# Antibody edits against a PPC domain-containing protein from Chloroflexota

Target sequence: MREQIIYHLFGPNDLLIDTIQKIAFDNKIKKAVVLSFIGSAKKVSLSNLKDSKDKPEKSQISLEGTFEIISMTGHIIPVTGNKIRVHMHITLAKEDGSVFGGHLDEAILYTGGYLFLKVLEEF

Starting antibody Fv, with the heavy and light chains each numbered sequentially: VH: EVQLVESGPGLVKPSETLSLTCTVSRFSFSNVIYTWIRQPPGKGLEWIGGIRRDPFTFYSSWAKSRVTISVDTSKNQFSLKLSSVTAADTAVYYCARDNYDRDYQTRGIDLWGQGTLVTVSS VL: DIQMTQSPSSLSASVGDRVTITCQSIKSSSDLLVGWYQQKPGKAPKLLIYEASTLQSGVPSRFSGSGSGTDFTLTISSLQPEDFATYYCAGLGMFRPLVTFGQGTKVEIK

This is the structural model for those sequences.
Amino acid sequence: MREQIIYHLFGPNDLLIDTIQKIAFDNKIKKAVVLSFIGSAKKVSLSNLKDSKDKPEKSQISLEGTFEIISMTGHIIPVTGNKIRVHMHITLAKEDGSVFGGHLDEAILYTGGYLFLKVLEEF
Amino acid sequence: EVQLVESGPGLVKPSETLSLTCTVSRFSFSNVIYTWIRQPPGKGLEWIGGIRRDPFTFYSSWAKSRVTISVDTSKNQFSLKLSSVTAADTAVYYCARDNYDRDYQTRGIDLWGQGTLVTVSS
Amino acid sequence: DIQMTQSPSSLSASVGDRVTITCQSIKSSSDLLVGWYQQKPGKAPKLLIYEASTLQSGVPSRFSGSGSGTDFTLTISSLQPEDFATYYCAGLGMFRPLVTFGQGTKVEIK
Repeated sequence: MREQIIYHLFGPNDLLIDTIQKIAFDNKIKKAVVLSFIGSAKKVSLSNLKDSKDKPEKSQISLEGTFEIISMTGHIIPVTGNKIRVHMHITLAKEDGSVFGGHLDEAILYTGGYLFLKVLEEF
Repeated sequence: EVQLVESGPGLVKPSETLSLTCTVSRFSFSNVIYTWIRQPPGKGLEWIGGIRRDPFTFYSSWAKSRVTISVDTSKNQFSLKLSSVTAADTAVYYCARDNYDRDYQTRGIDLWGQGTLVTVSS
Repeated sequence: DIQMTQSPSSLSASVGDRVTITCQSIKSSSDLLVGWYQQKPGKAPKLLIYEASTLQSGVPSRFSGSGSGTDFTLTISSLQPEDFATYYCAGLGMFRPLVTFGQGTKVEIK
């Protein structure tokens, strides 16, 4: 397995997931894991599992304001059709210290962020 | 079947704000961008912008300063406001569904409303 | 913004003819998704082809799309009476949801 760590500096107003998708596309990444992400967001969309019976359902949560991004964990994996999936969960805090999180649909960054991504490559 | 229907005034005075609403029979943000496209009489299609998830909106370069797209999920509606209109804004306005799946990197505007003519006349 | 240049602006053809319409982007298609749309007078556009070559469900197999990089083609293998319409290509951004339509190609009966 070849190890490669990609560092990416996000700027203000960058789209978090779309940018990771582009990083994966530009670097031909099929498998990767997030090592670290620290940053801030001003708009966030989450999709969280909702209390339901036999079939999982999701509630969308839209947040606008100023948020510290405390952590993001996730991966890039191959899917059918020679395509990839970027799958991230995020934890963020409001100015009063209250904490929210979940499955990240997208975020618009406030001051930016720092991503370290470990690429997994198999021969 | 999902259906999209445009509504709003067909006549708008110059310098005022054009305001349209699209009602969607089954509203969802899962892998969808709700989109506005216009077509001046006798001319081609022109993308205005769309909303992927509230509050994530995207606009063409000409639209950024004049257009606001918003959503009311409780009413299954998304809306277009275009400020400071001129005769050049006379067009048929379409709302549409853009199927956008980032996981599979597929995208297509596969469902269109019937369109509504808006005339800007002094 | 994405720029798409479509040609020809119009063409005349007979039923049964093979029709070819081209569309060109300024940038490489590596992060560009190309679609083809049909519009009949007084009606909304209809999606024919997405991702340059994938046929939309319910669209007849006489329609096909091809191309990569900056050059894309819509082909109608045997033109039918219902195919007289205006055709648009569209460039859609993969990583930002921007859209640009080509200028259109009117296919008329000869």

All structures and outcomes described here come from prediction, and none has been measured.

## CDR-L3 and the target helix

The first round applies light M94R to the starting design, in which the methionine of CDR-L3 rests against F25 on a target helix. The edit is predicted to be beneficial. Arginine keeps the contact with F25, while elsewhere heavy Y104 settles against target K83 and light D31 comes near the like charge of target D26. A long side chain with a flat, cationic tip may suit the aromatic ring, although the unchanged partner leaves this uncertain. The design with light R94 becomes the template, the running best on which further edits are made.

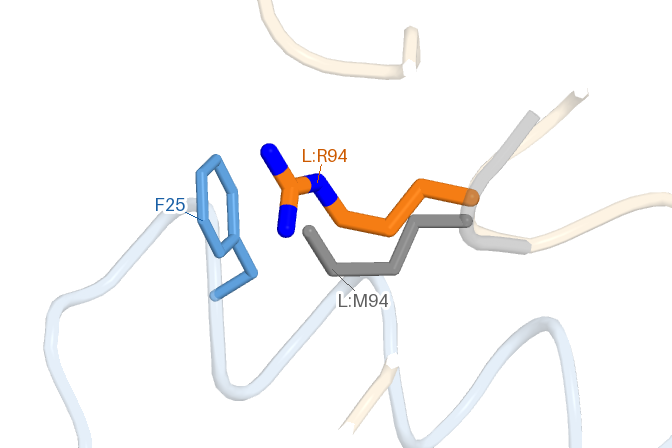
Light M94R beside target F25, with the old side chain in gray, the new one in orange and target residues in blue. In every panel, a dashed line is a polar contact in that particular model; only those that persist from model to model count as bonds in the text.

Round two moves to the next residue with light F95Y. The phenylalanine lies across target Q21, K22 and F25 on the same helix. Although it adds only a hydroxyl, the edit is predicted to be strongly deleterious. The antibody can no longer be placed reliably on the target, so there are no new contacts to interpret. The ring may sit where a polar extension finds neither room nor a partner.

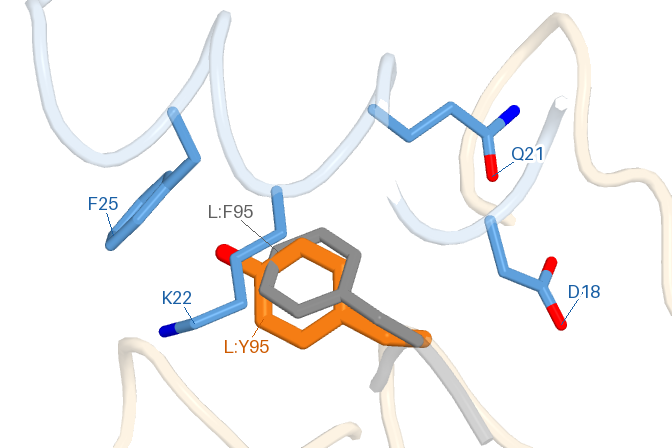
Light F95Y with target D18, Q21, K22 and F25.

In round three, light R94S replaces the arginine that leans on target F25 with a small polar residue. This is predicted to be strongly deleterious, and the modelled binding arrangement becomes uncertain. Serine is probably too short to cover the ring that both methionine and arginine reach.

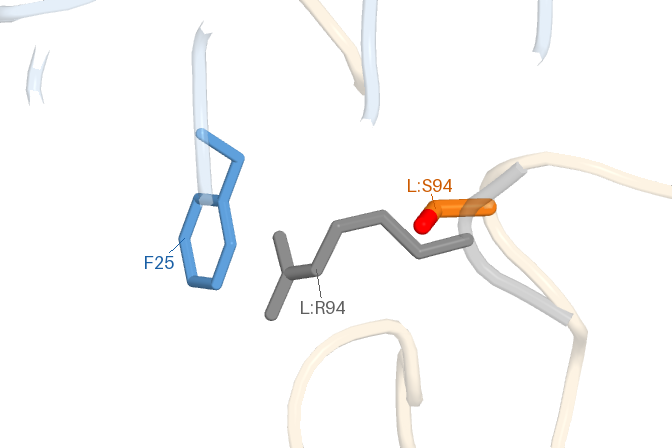
Light R94S next to target F25.

Light R94D, in round four, reverses the charge of the same F25-contacting residue. It too is predicted to be strongly deleterious, with no dependable model of the complex. Aspartate is short, and its charge may be unwelcome near target D26. Since uncharged serine also fares badly and uncharged methionine is tolerated, lost reach is the simpler explanation. The template retains light R94.

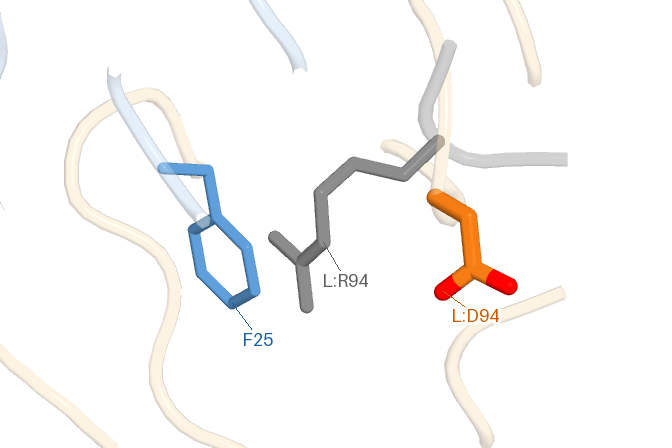
Light R94D next to target F25.

## CDR-H2 and the target strands

Round five introduces heavy F56E. In the template, this CDR-H2 phenylalanine touches target L15 and two strand segments, K43, V44 and S45 on one and E106, A107 and I108 on the other. The substitution is predicted to be strongly deleterious. No trustworthy placement of the antibody remains. Glutamate presumably cannot replace the broad nonpolar face of the ring, and it would bring a negative charge close to target E106.

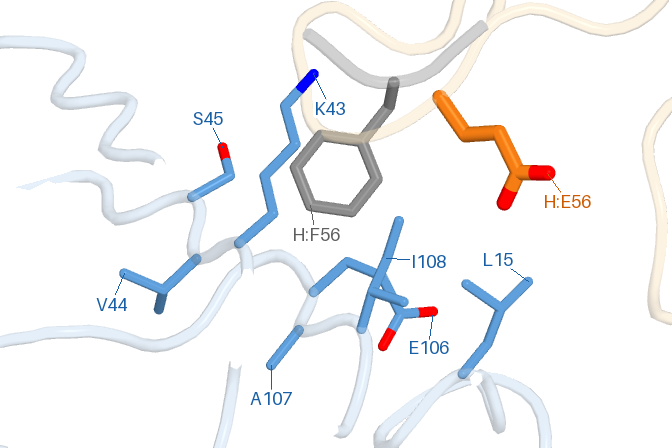
Heavy F56E among target L15, K43, V44, S45, E106, A107 and I108.

Heavy R52L follows in round six, removing an arginine that forms salt bridges with target D18 and E106. The edit is predicted to be deleterious. Leucine makes no persistent contact with the target, and heavy R102 stops resting on target Q21. A shorter, uncharged side chain cannot bridge the two carboxylates, which likely accounts for the loss, and heavy R52 stays.

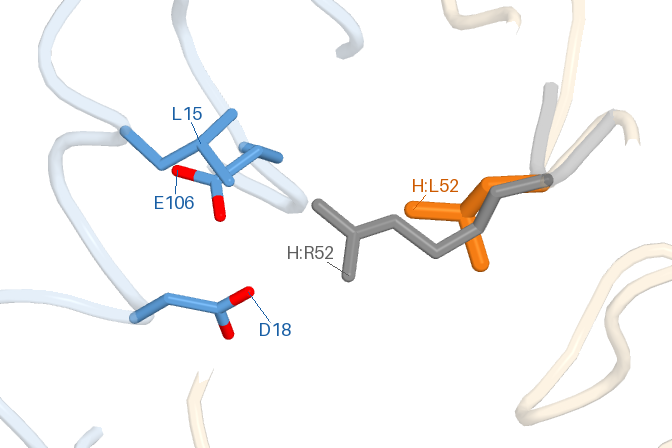
Heavy R52L with target L15, D18 and E106.

Round seven tests heavy P55I, at a proline that sits against target K43 and E64. This change is predicted to be strongly beneficial. Isoleucine keeps both contacts, adds target S62 and forms a backbone hydrogen bond to K43. Nearby, heavy F29 packs against target Q60, heavy R53 hydrogen-bonds to Q60, and heavy D54 exchanges its backbone hydrogen bond to S62 for one through its side chain. Replacing proline frees a backbone NH and relaxes a constraint on the loop, which may let CDR-H2 fit the strands more closely. Heavy I55 enters the template.

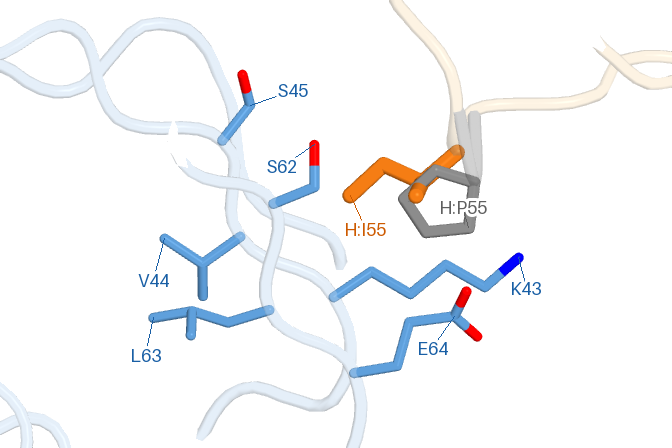
Heavy P55I with target K43, V44, S45, S62, L63 and E64.

In round eight, heavy R53K alters an arginine that hydrogen-bonds to target Q60 and both touches and forms a salt bridge with D105. The exchange is predicted to be neutral. Lysine still lies against D105 but makes neither polar interaction, which suggests that those bonds contribute little overall, perhaps because water competes for them. The template is unchanged.

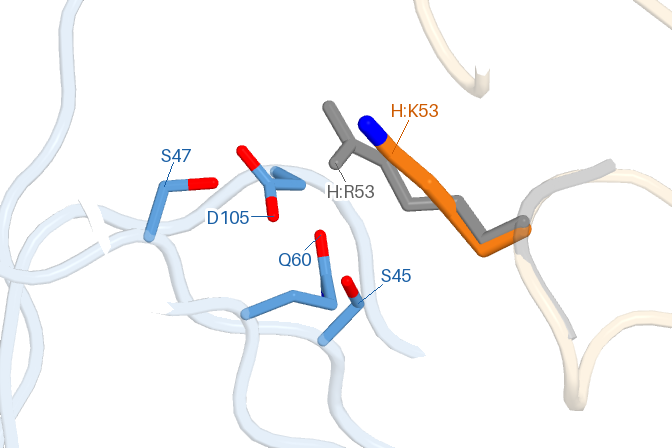
Heavy R53K with target S45, S47, Q60 and D105.

Heavy I55V, in round nine, trims one carbon from the residue that contacts target K43, S62 and E64. The smaller side chain is predicted to be deleterious. Valine keeps the same partners and the backbone hydrogen bond to K43, so the contacts alone do not explain the result. Isoleucine may simply fill the space better, implying that a free backbone NH is only part of its advantage. It remains in the template.

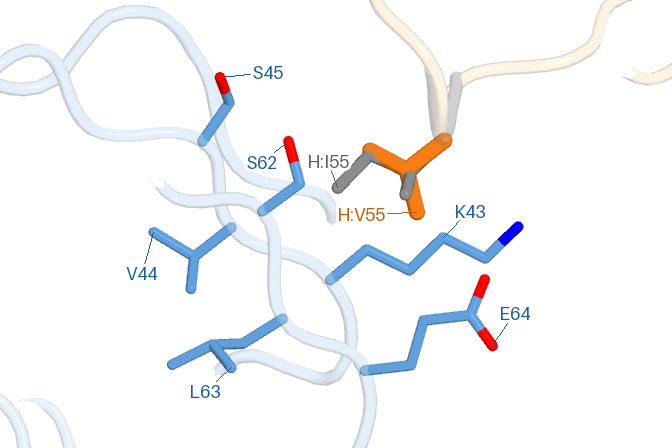
Heavy I55V with target K43, V44, S45, S62, L63 and E64.

Round ten makes heavy F56H, changing the ring that spans target K43 to S45 and E106 to I108. The edit is predicted to be strongly deleterious. Histidine keeps most of these neighbors and adds a hydrogen bond to S45, against which heavy R53 now also packs, but it loses A107. Together with the glutamate result, this suggests that the site needs a large nonpolar ring, and that one hydrogen bond does not compensate for a smaller, more polar one.

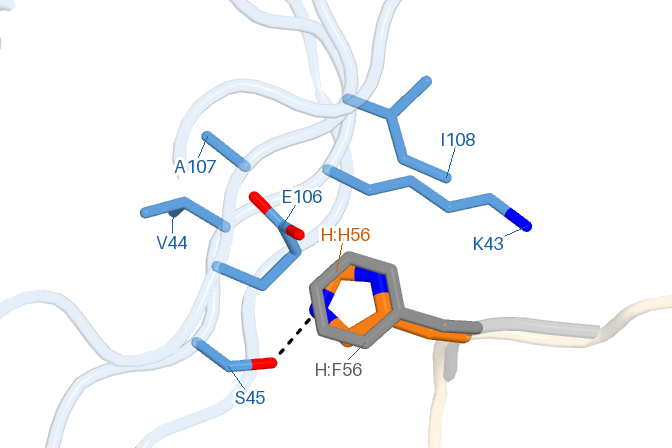
Heavy F56H among target K43, V44, S45, E106, A107 and I108.

## CDR-H3 and the flanking H2 and L3 loops

Round eleven removes a CDR-H3 side chain with heavy Y104G. The tyrosine lies against target V79 and K83, hydrogen-bonds to T80 and makes a backbone hydrogen bond to K83. Its removal is predicted to be neutral. Glycine only grazes K83, and heavy D103 loses its packing against target R85. That these losses matter so little suggests this patch is peripheral. With no gain from the edit, the template keeps heavy Y104.

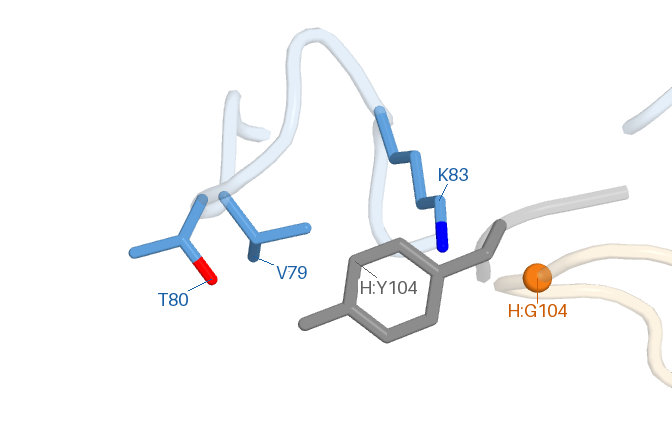
Heavy Y104G with target V79, T80 and K83.

Heavy R53F, in round twelve, revisits the CDR-H2 arginine that makes polar bonds to target Q60 and D105. The aromatic replacement is predicted to be beneficial. Phenylalanine rests on target S45, Q60 and D105, and heavy Y100 in CDR-H3 gains a hydrogen bond to target D18. In keeping with the lysine result, covering this surface appears to matter more than pairing with its charge, even though the surrounding residues are polar. Heavy F53 is carried forward.

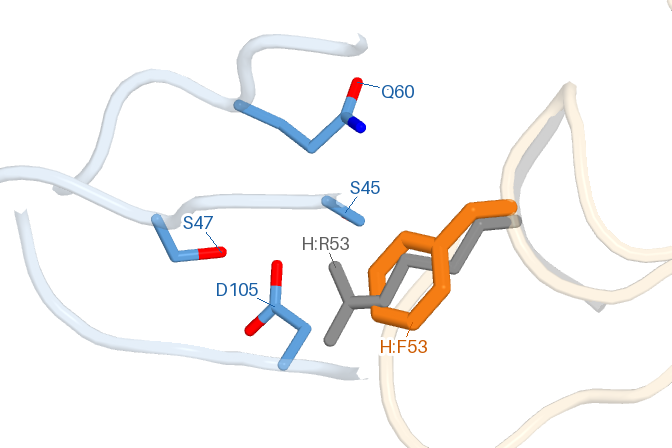
Heavy R53F with target S45, S47, Q60 and D105.

Round thirteen makes light R96K in CDR-L3, where the arginine has no lasting contact with the target. The edit is predicted to be neutral. Lysine is equally disengaged, although heavy Y104 picks up a hydrogen bond to target T80. A conservative exchange outside the contact surface would be expected to change little, and the template keeps light R96.

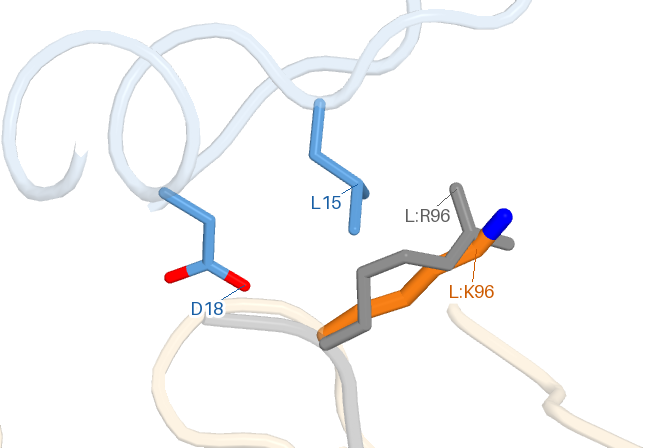
Light R96K with target L15 and D18.

In round fourteen, light F95R puts a positive charge in place of the ring lying over target Q21, K22 and F25. It is predicted to be strongly deleterious. Arginine touches only K22, bringing two positive charges together. The effects extend to the heavy chain, where I55 loses contact with target V44, and Y100 and R102 lose their hydrogen bond and salt bridge to D18. Repulsion probably contributes, but the tyrosine result points to a broader need for a nonpolar ring of this shape. Light F95 is retained.

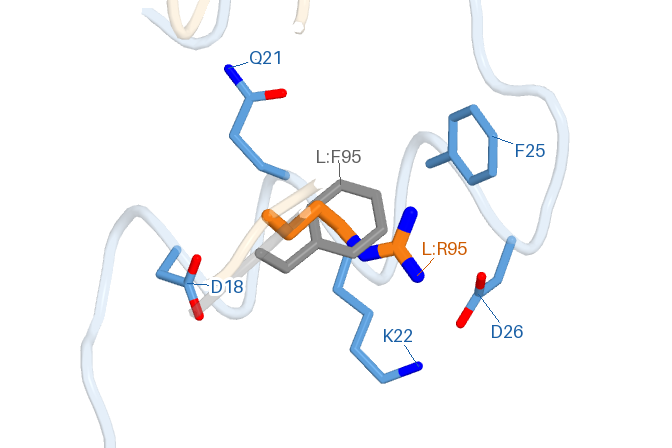
Light F95R with target D18, Q21, K22, F25 and D26.

## The assembled interface

The best design is the template from round twelve, carrying light M94R, heavy P55I and heavy R53F. It is predicted to be a large improvement on the starting design, and its interface is modelled with confidence.

Final sequences: VH: EVQLVESGPGLVKPSETLSLTCTVSRFSFSNVIYTWIRQPPGKGLEWIGGIRFDIFTFYSSWAKSRVTISVDTSKNQFSLKLSSVTAADTAVYYCARDNYDRDYQTRGIDLWGQGTLVTVSS VL: DIQMTQSPSSLSASVGDRVTITCQSIKSSSDLLVGWYQQKPGKAPKLLIYEASTLQSGVPSRFSGSGSGTDFTLTISSLQPEDFATYYCAGLGRFRPLVTFGQGTKVEIK

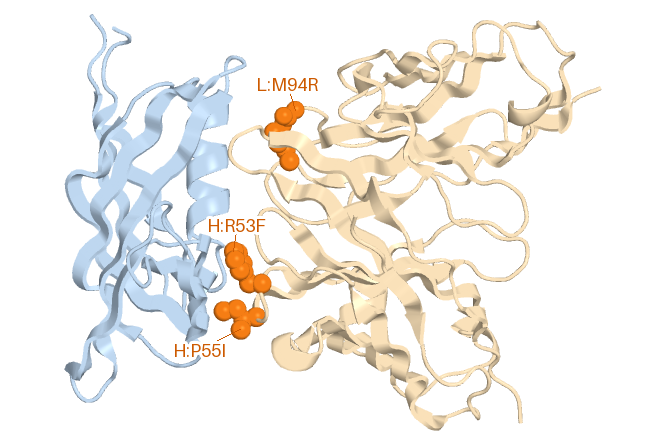
The whole final complex, with the target in pale blue, the binder in pale orange and side chains that differ from the start as orange spheres.

The predictions favor a binder that covers two target surfaces with well-fitted, largely nonpolar side chains. On the strands, they favor phenylalanine at heavy 56 over target K43 to S45 and E106 to I108, and phenylalanine at heavy 53 over S45, Q60 and D105. Between these, heavy 55 does best as isoleucine, with its backbone bonded to target K43. On the helix, they favor phenylalanine at light 95 across target Q21, K22 and F25, and a long side chain at light 94 against F25, with arginine the best of those tried.

Target D18 provides a polar anchor for heavy Y100 and R102. Arginine is also preferred to leucine at heavy 52, although its salt bridges do not persist in the final model. Heavy 104 tolerates loss of its side chain, and light 96 accepts lysine. The changes to avoid, according to the predictions, are polar or charged replacements for heavy F56 and light F95, short polar residues at light 94, and proline or valine at heavy 55.